Side-chain changes in a minibinder against Sigma-70 region 2

The chemical problem at this site is its mixed character. On the target, Sigma-70 region 2 from Peptostreptococcaceae, aliphatic and aromatic side chains lie among carboxylates, amides and lysines, so a binder has to cover nonpolar surface while accommodating the charges beside it. All structures and outcomes here come from computation, and none from measurement.

Target sequence: MNNFKTYEDVENLVVIFFEGDEYEKTQALEEIISSFKPLIVKLMMKYFHRYDEDFMQDGIVELIQRTISYDYKKYHKFSGYIKFYMEHYFRRLYFKQNFEQNISCDELYDTDISQNDIYDYEITSMVENLEEKQCYIIRENVLKNKKLKKVARDMNISYIYAKKIKKRAIENLKKSM

Starting binder sequence: MSVPETLARRFDKAMIDARPLLKGDNDDADLLTVLTVLFRNAKKRGDAFKMGAALIRLKEALANAQKKARKKGGKHN

A model of the two together, with the target as the first chain:
């Protein structure tokens, strides 16, 4: 029996995370997080010399963000990718607390367009069950930050009518809770 | 602690800062509102992936809204 995950085992989890159904995605994500919790602890101890549950929870959120942003179809080096970005995350947190610097290492290494597109796709799919006009306004105006007047023009409706549709869309989202 | 529980705790922490911003009648408030609803819906279904995506986007939207609030206050100088 082998209690260690190989890099190939982790790569297989990543494929399941991206291609699996809701249950498979959740299970794969939990296994990925479990595999990298020791890295979070190691980095926490390296930079802050103590265990802190808030650092653990924030580290887990960062790990999830980097997993979602990973291009599994282009690359096969997930473990190295995670080690790189988690190290930079904790280093940035250390400098922010001790030196009040505004510059983030993530800003130096990330392209905004690629990561924003991935998050925007996932988030916009979560509203697909709204009525067609409602869905379009929430996606384009609220989630993509297009001006509502522009969205209304694209839909060939009045601005006032677009505001009414938007308000109803948000109410309907609250009701589906 | 499970992943959904971790995400729920970080969501609750983010909501402390987001709650006063939700009261506005502006695009930032609308975005924050939609994202909080999406997170809560994902939580009811136990969908950690969607919970994570919504929380991450919420934290980004919150940071942006807070940055705008500081600039507005600072322009009185």
């Amino acid at each position: 029996m082998n209690n260690f995950k190989t890099y190939e085992d982790v790569e297989n989890l990543v494929v399941i995370f991206f291609e699996g159904d809701e249950y498979e995605k959740t299970q794969a994500l939990e296994e990925i997080i479990s595999s990298f919790k020791p890295l979070i602890v190691k980095l926490m101890m390296k930079y802050f010399h103590r265990y802190d549950e808030d650092f653990m929870q924030d580290g887990i959120v960062e790990l999830i963000q980097r997993t979602i942003s990973y291009d599994y179809k282009k690359y096969h080096k997930f473990s190295g990718y995670i080690k790189f970005y988690m190290e930079h995350y904790f280093r940035r947190l250390y400098f922010k607390q001790n030196f009040e610097q505004n510059i983030s290492c993530d800003e130096l290494y990330d392209t905004d367009i690629s990561q924003n597109d991935i998050y925007d796709y996932e988030i916009t799919s979560m509203v697909e069950n709204l009525e067609e006009k409602q869905c379009y306004i929430i996606r384009e105006n609220v989630l993509k930050n297009k001006k509502l007047k522009k969205v209304a023009r694209d839909m060939n409706i009045s601005y006032i009518y677009a505001k009414k549709i938007k308000k109803r869309a948000i109410e309907n989202l609250k009701k589906s809770m | 602690m499970s992943v959904p529980e971790t995400l729920a705790r970080r969501f609750d922490k983010a909501m402390i800062d987001a709650r006063p911003l939700l009261k506005g009648d502006n695009d930032d408030a609308d975005l924050l509102t939609v994202l909080t609803v999406l997170f809560r819906n994902a939580k009811k279904r136990g969908d950690a992936f969607k919970m994570g995506a919504a929380l991450i986007r919420l934290k980004e939207a919150l940071a942006n809204a807070q940055k705008k609030a500081r600039k507005k206050g600072g322009k009185h100088n």

The binder has 77 residues and three helices. Helix 1 lies along target Gln57, Ile60, Val61 and Ile64; helix 2 meets target Ile138, Val142, Leu173 and Met177; and helix 3 reaches target Phe17, Glu22, Ile68 and Ile123. Every change is made in the binder, and each variant is compared with the baseline, the best design up to that point.

1. According to the prediction, Lys13Glu + Val34Ile + Leu38Pro + Lys50Ala makes the binder far worse at holding the target. No reliable bound arrangement emerges, so only the former contacts can be described. In helix 2, Val34 rests on target Ile138, Val142 and Leu173, and Leu38 on target Met126 and Val127. Lys50 in helix 3 pairs with target Glu22, while Lys13 in helix 1 grazes target Asp54. Proline may disrupt helix 2, alanine cannot keep the salt bridge, and glutamate brings like charge toward Asp54, but no change can be singled out. The baseline stands.

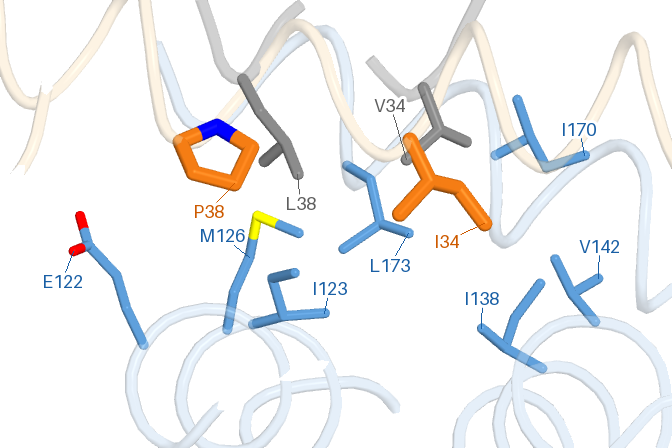
Val34Ile and Leu38Pro near target Met126, Ile138, Val142 and Leu173, with old side chains gray, new ones orange and target residues blue. Each close-up shows one of several predicted models, with close polar atoms joined by dashes; the discussion ignores those that don't recur across predictions.

2. What Ala53Lys does, in the model, is boost binding. Ala53, in helix 3, touches target Ile123; the lysine instead lies against target Ile68 and Ile118. Its methylene chain plausibly spans nonpolar surface beyond the reach of a methyl group. Helix 2 also resettles, with Val34 taking over from Leu31 against target Leu143. This variant becomes the baseline.

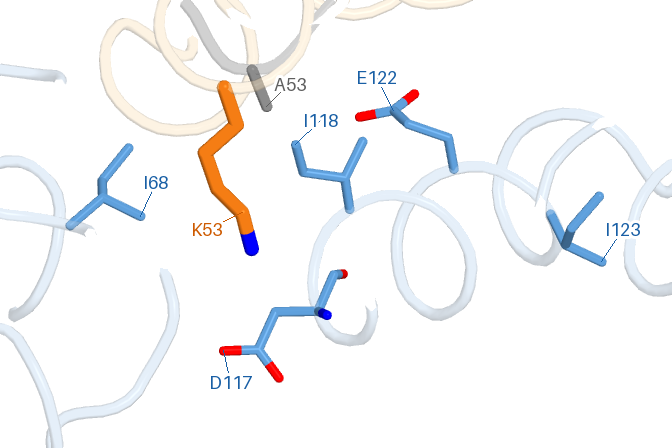
Ala53Lys with target Ile68, Ile118 and Ile123.

3. The variant Arg10Phe is classified by the prediction as affinity-reducing. From helix 1, Arg10 forms salt bridges with target Asp54 and Asp58 and a hydrogen bond to target Gln57. Phenylalanine keeps the nonpolar contact with target Gln57 and Val61 and adds Ile60, but makes none of the polar bonds. A bulky, uncharged ring probably suits this acidic edge poorly. Arg10 is retained.

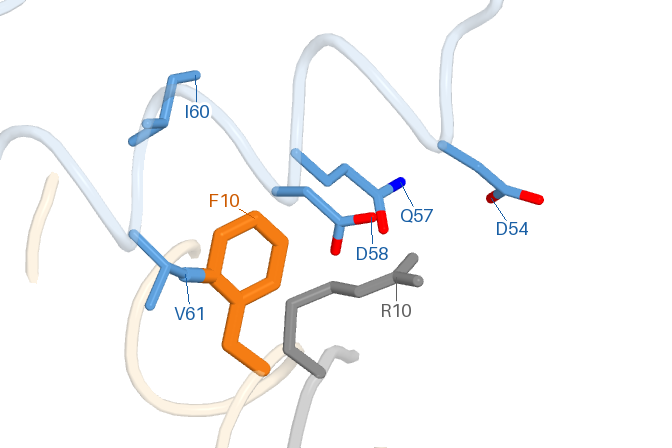
Arg10Phe with target Asp54, Gln57, Asp58, Ile60 and Val61.

4. What Leu7Met produces is essentially unaltered predicted binding. Both side chains extend from helix 1 to target Ile64, and their similar size and hydrophobicity would account for the tolerance. The baseline keeps leucine.

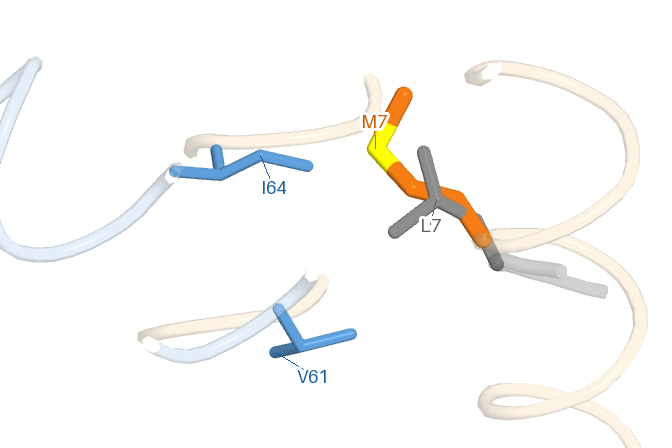
Leu7Met beside target Val61 and Ile64.

5. According to the structural model, Asp47Asn + Gly52Ala + Lys59Arg + Ala63Pro increases binding to the target. In the loop before helix 3, Asp47 sits near the like charge of target Glu22, whereas asparagine hydrogen-bonds to it. Within helix 3, Ala52 firms up the marginal contact of glycine with target Ile64. Arg59 forms a salt bridge with target Asp58 and leans on target Val61, which the lysine only skims. Position 63 has no persistent target contact in either form. Relieved repulsion, closer packing and the new ion pair could all contribute, although their shares are unknown. All four changes enter the baseline.

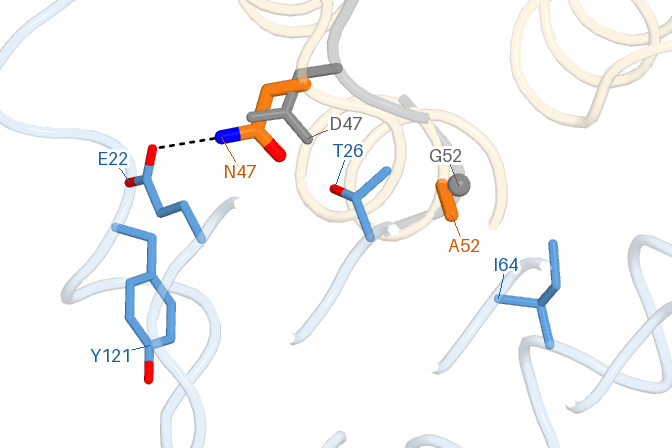
Asp47Asn and Gly52Ala with target Glu22, Thr26, Ile64 and Tyr121.

6. With Arg9Asn installed, the design is expected to be a roughly equivalent binder. Arg9 in helix 1 lies against target Gln57, which the shorter asparagine scarcely reaches. Neither that contact nor the positive charge appears essential. The change is not kept.

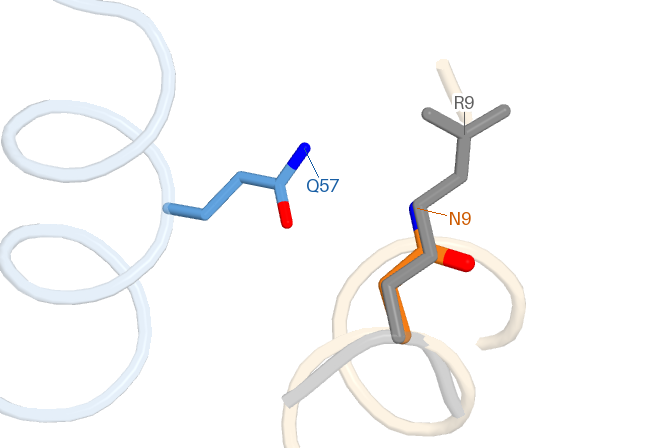
Arg9Asn next to target Gln57.

7. According to the prediction, Glu60Ala leaves the binder about as good at holding the target. Glu60 in helix 3 only brushes target Thr111 and Gln115, and alanine has no lasting partner. The carboxylate seems to contribute little, and the baseline is unchanged.

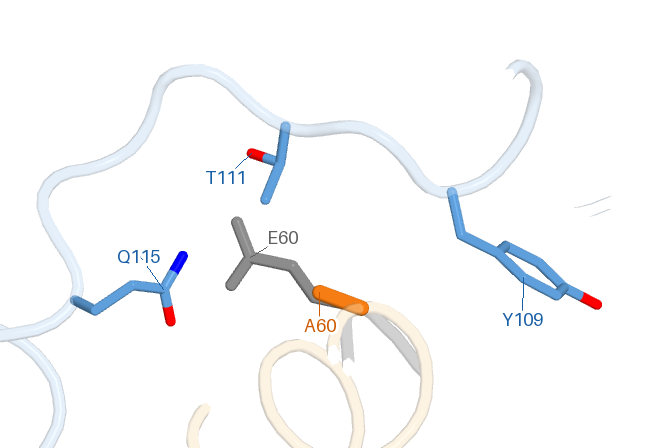
Glu60Ala near target Tyr109, Thr111 and Gln115.

8. The computed effect of Arg9Tyr is to reduce binding. Tyrosine rests against target Gln57 as arginine does, so the contacts do not explain the decline. Since asparagine is tolerated here, the ring is a likelier cause than the lost charge. Arg9 remains.

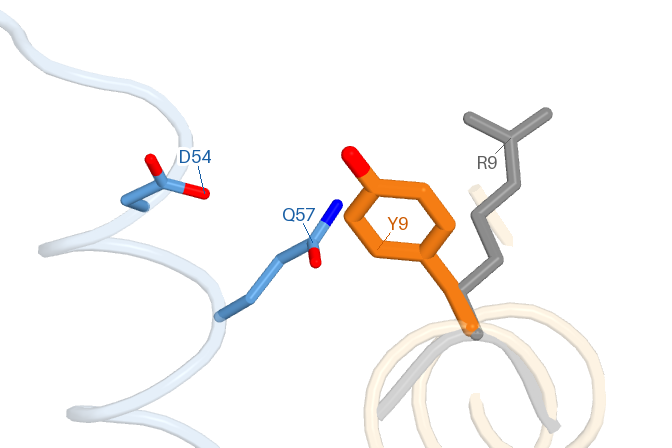
Arg9Tyr with target Asp54 and Gln57.

9. The variant Val3Phe + Thr6Trp + Arg57Phe + Lys67Asn is classified by the prediction as strongly affinity-reducing. In helix 1, Phe3 adds target Leu29 and Ile64 to its neighbors but loses the backbone hydrogen bond to target Glu30. Trp6 adds target Val61, while the nearby Arg10 loses its salt bridge with target Asp54. In helix 3, Phe57 meets target Ile118, giving up the arginine's contact with target Tyr119 and its hydrogen bond to the backbone of target Leu143. Position 67 stays clear of the target. The large rings may gain nonpolar contact at the expense of polar bonds, but their effects cannot be separated. The set is discarded.

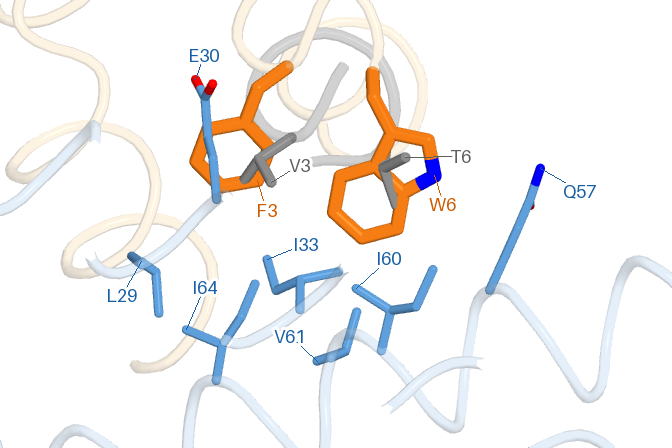
Val3Phe and Thr6Trp with target Leu29, Glu30, Ile33, Gln57, Ile60, Val61 and Ile64.

10. What Arg10Ser + Phe49Leu + Glu60Gln + Lys67Arg produces is little difference in predicted binding. Serine abandons the polar network of Arg10 and just grazes target Val61, and Arg59 loses its pairing with target Asp58. At the start of helix 3, Leu49 preserves the phenylalanine's contacts with target Phe17, Lys25 and Ile68. Gln60 remains marginal, and Arg67 has no stable partner. Either the salt bridges matter less than Arg10Phe suggests, or another change compensates. The baseline stays.

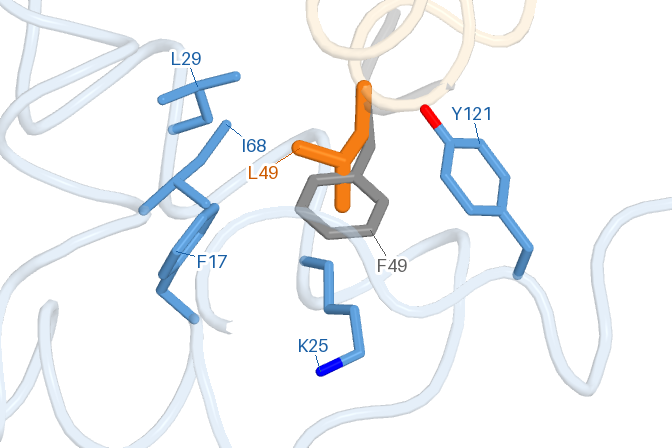
Phe49Leu with target Phe17, Lys25, Leu29, Ile68 and Tyr121.

11. According to the structural model, Thr33Val leaves binding largely unaffected. Replacing a hydroxyl with a methyl turns glancing contacts from helix 2 into firmer ones with target Leu173 and Lys174. The added packing evidently brings little net benefit, and threonine is retained.

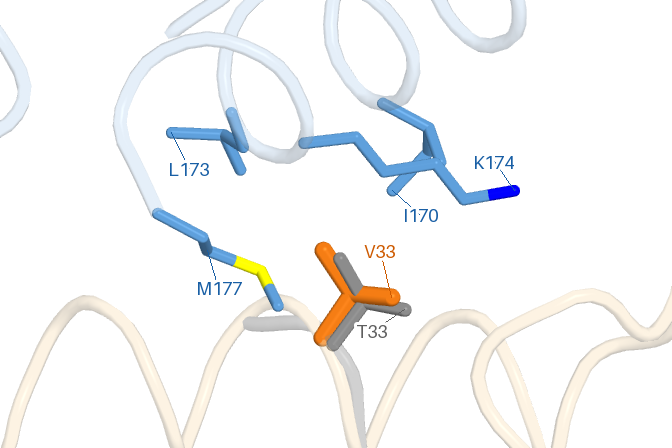
Thr33Val with target Ile170, Leu173, Lys174 and Met177.

12. With Leu7Gln installed, the design is expected to be a far inferior binder. In this baseline Leu7 touches target Val61 and Ile64 only lightly, and glutamine does much the same. Its neighbors, however, let go: Thr6 leaves target Ile60, Arg9 leaves target Gln57, and Arg10 loses its hydrogen bond to that glutamine. Given that methionine is tolerated, a hydrophobic residue here probably helps seat helix 1, whereas an amide finds no partner on the aliphatic patch. Leucine stays.

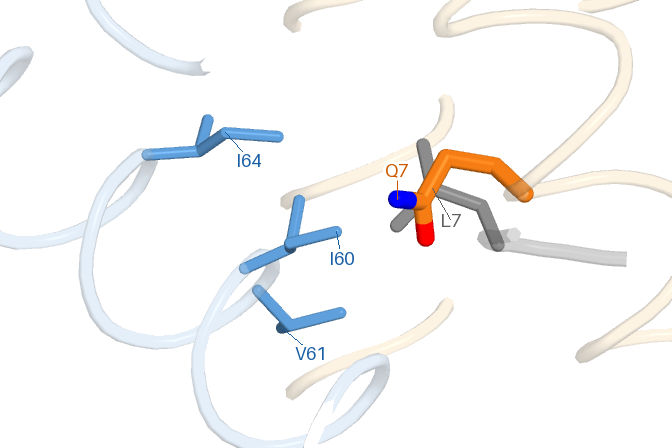
Leu7Gln facing target Ile60, Val61 and Ile64.

13. According to the prediction, Glu60Asp makes the binder no appreciably better or worse at holding the target. The shorter acid withdraws from slight contact with target Thr111 and Gln115. As with alanine, the result suggests a peripheral position, and the baseline is kept.

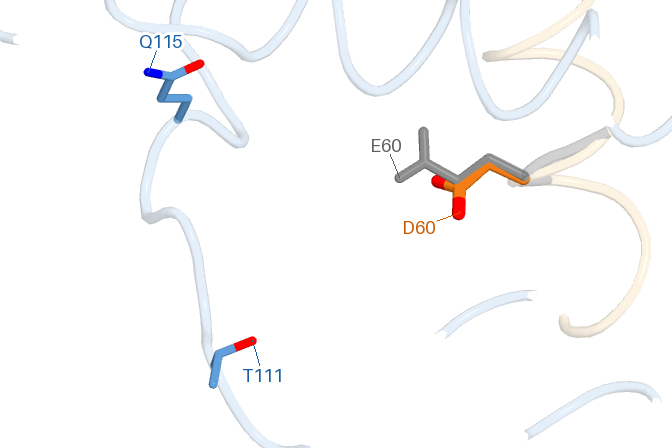
Glu60Asp near target Thr111 and Gln115.

14. What Phe49Val does, in the model, is strengthen binding. Valine still meets target Phe17 and Lys25 but relinquishes target Ile68. Lys53 now regains Ile68, and Leu7 settles against target Ile64. The smaller side chain may let its neighbors approach more closely, which would fit the earlier leucine variant, where position 49 still occupies Ile68 and no net gain appears. This variant becomes the baseline.

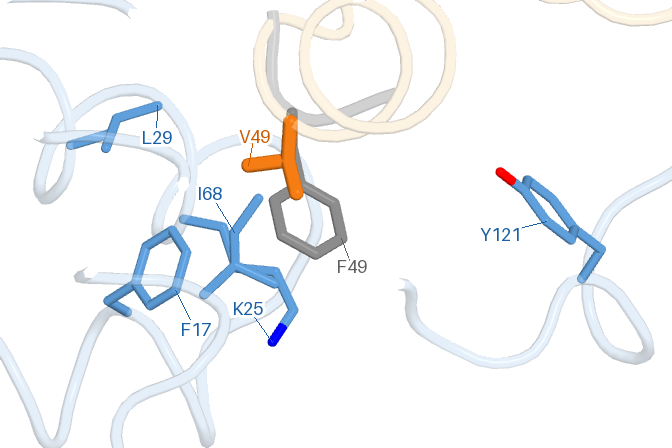
Phe49Val with target Phe17, Lys25, Leu29, Ile68 and Tyr121.

15. The variant Ile56Phe is classified by the prediction as affinity-reducing. Ile56 in helix 3 sits between target Gln65 and Ile118. Phenylalanine keeps Gln65 but exchanges Ile118 for target Val61 and Ile64. Elsewhere, Val49 parts from target Lys25, and the backbone hydrogen bond between Leu22 and target Lys174 disappears. The ring may be too large to fit without shifting the binder. Isoleucine is retained.

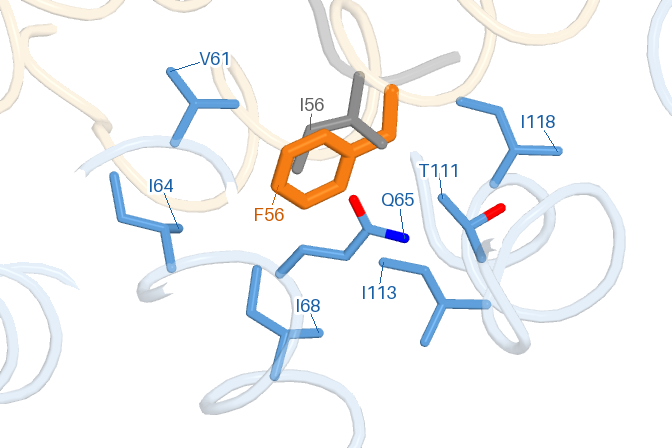
Ile56Phe with target Val61, Ile64, Gln65 and Ile118.

The best design overall is variant 14, which carries Asp47Asn + Phe49Val + Gly52Ala + Ala53Lys + Lys59Arg + Ala63Pro. It is predicted to bind far better than the starting design, with a confidently modelled interface.

Final binder sequence: MSVPETLARRFDKAMIDARPLLKGDNDDADLLTVLTVLFRNAKKRGNAVKMAKALIRLREALPNAQKKARKKGGKHN

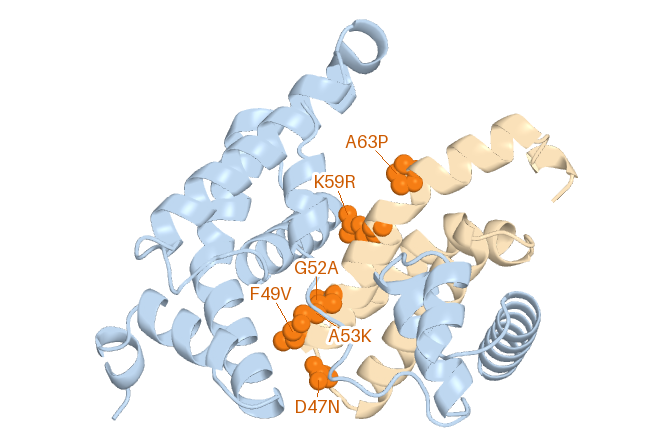
The whole final complex, with the target pale blue, the binder pale orange and side chains that differ from the start as orange spheres.

For this target, the predictions favor moderately sized hydrophobic side chains on the nonpolar patches: leucine or methionine at binder position 7 by target Ile64, valine at 49 by target Phe17, and isoleucine at 56 by target Ile118. The long chain of lysine is favored over alanine at 53, near target Ile68. Binder Leu31, Val34, Val37 and Leu38 cover the surface around target Val142, Leu143 and Leu173, although none is tested alone.

Around the target's acids, the favored design places Asn47 and Lys50 by Glu22, Arg10 by Asp54 and Asp58, and Arg59 by Asp58. Support for Asn47 and Arg59 comes only from a combined variant, and Arg10 can be replaced by serine in another. Binder positions 33 and 60 tolerate the changes tried. The predictions argue against glutamine at 7, against aromatic rings at 9, 10 and 56 and, less directly, against rings at 3, 6 and 57 or proline at 38.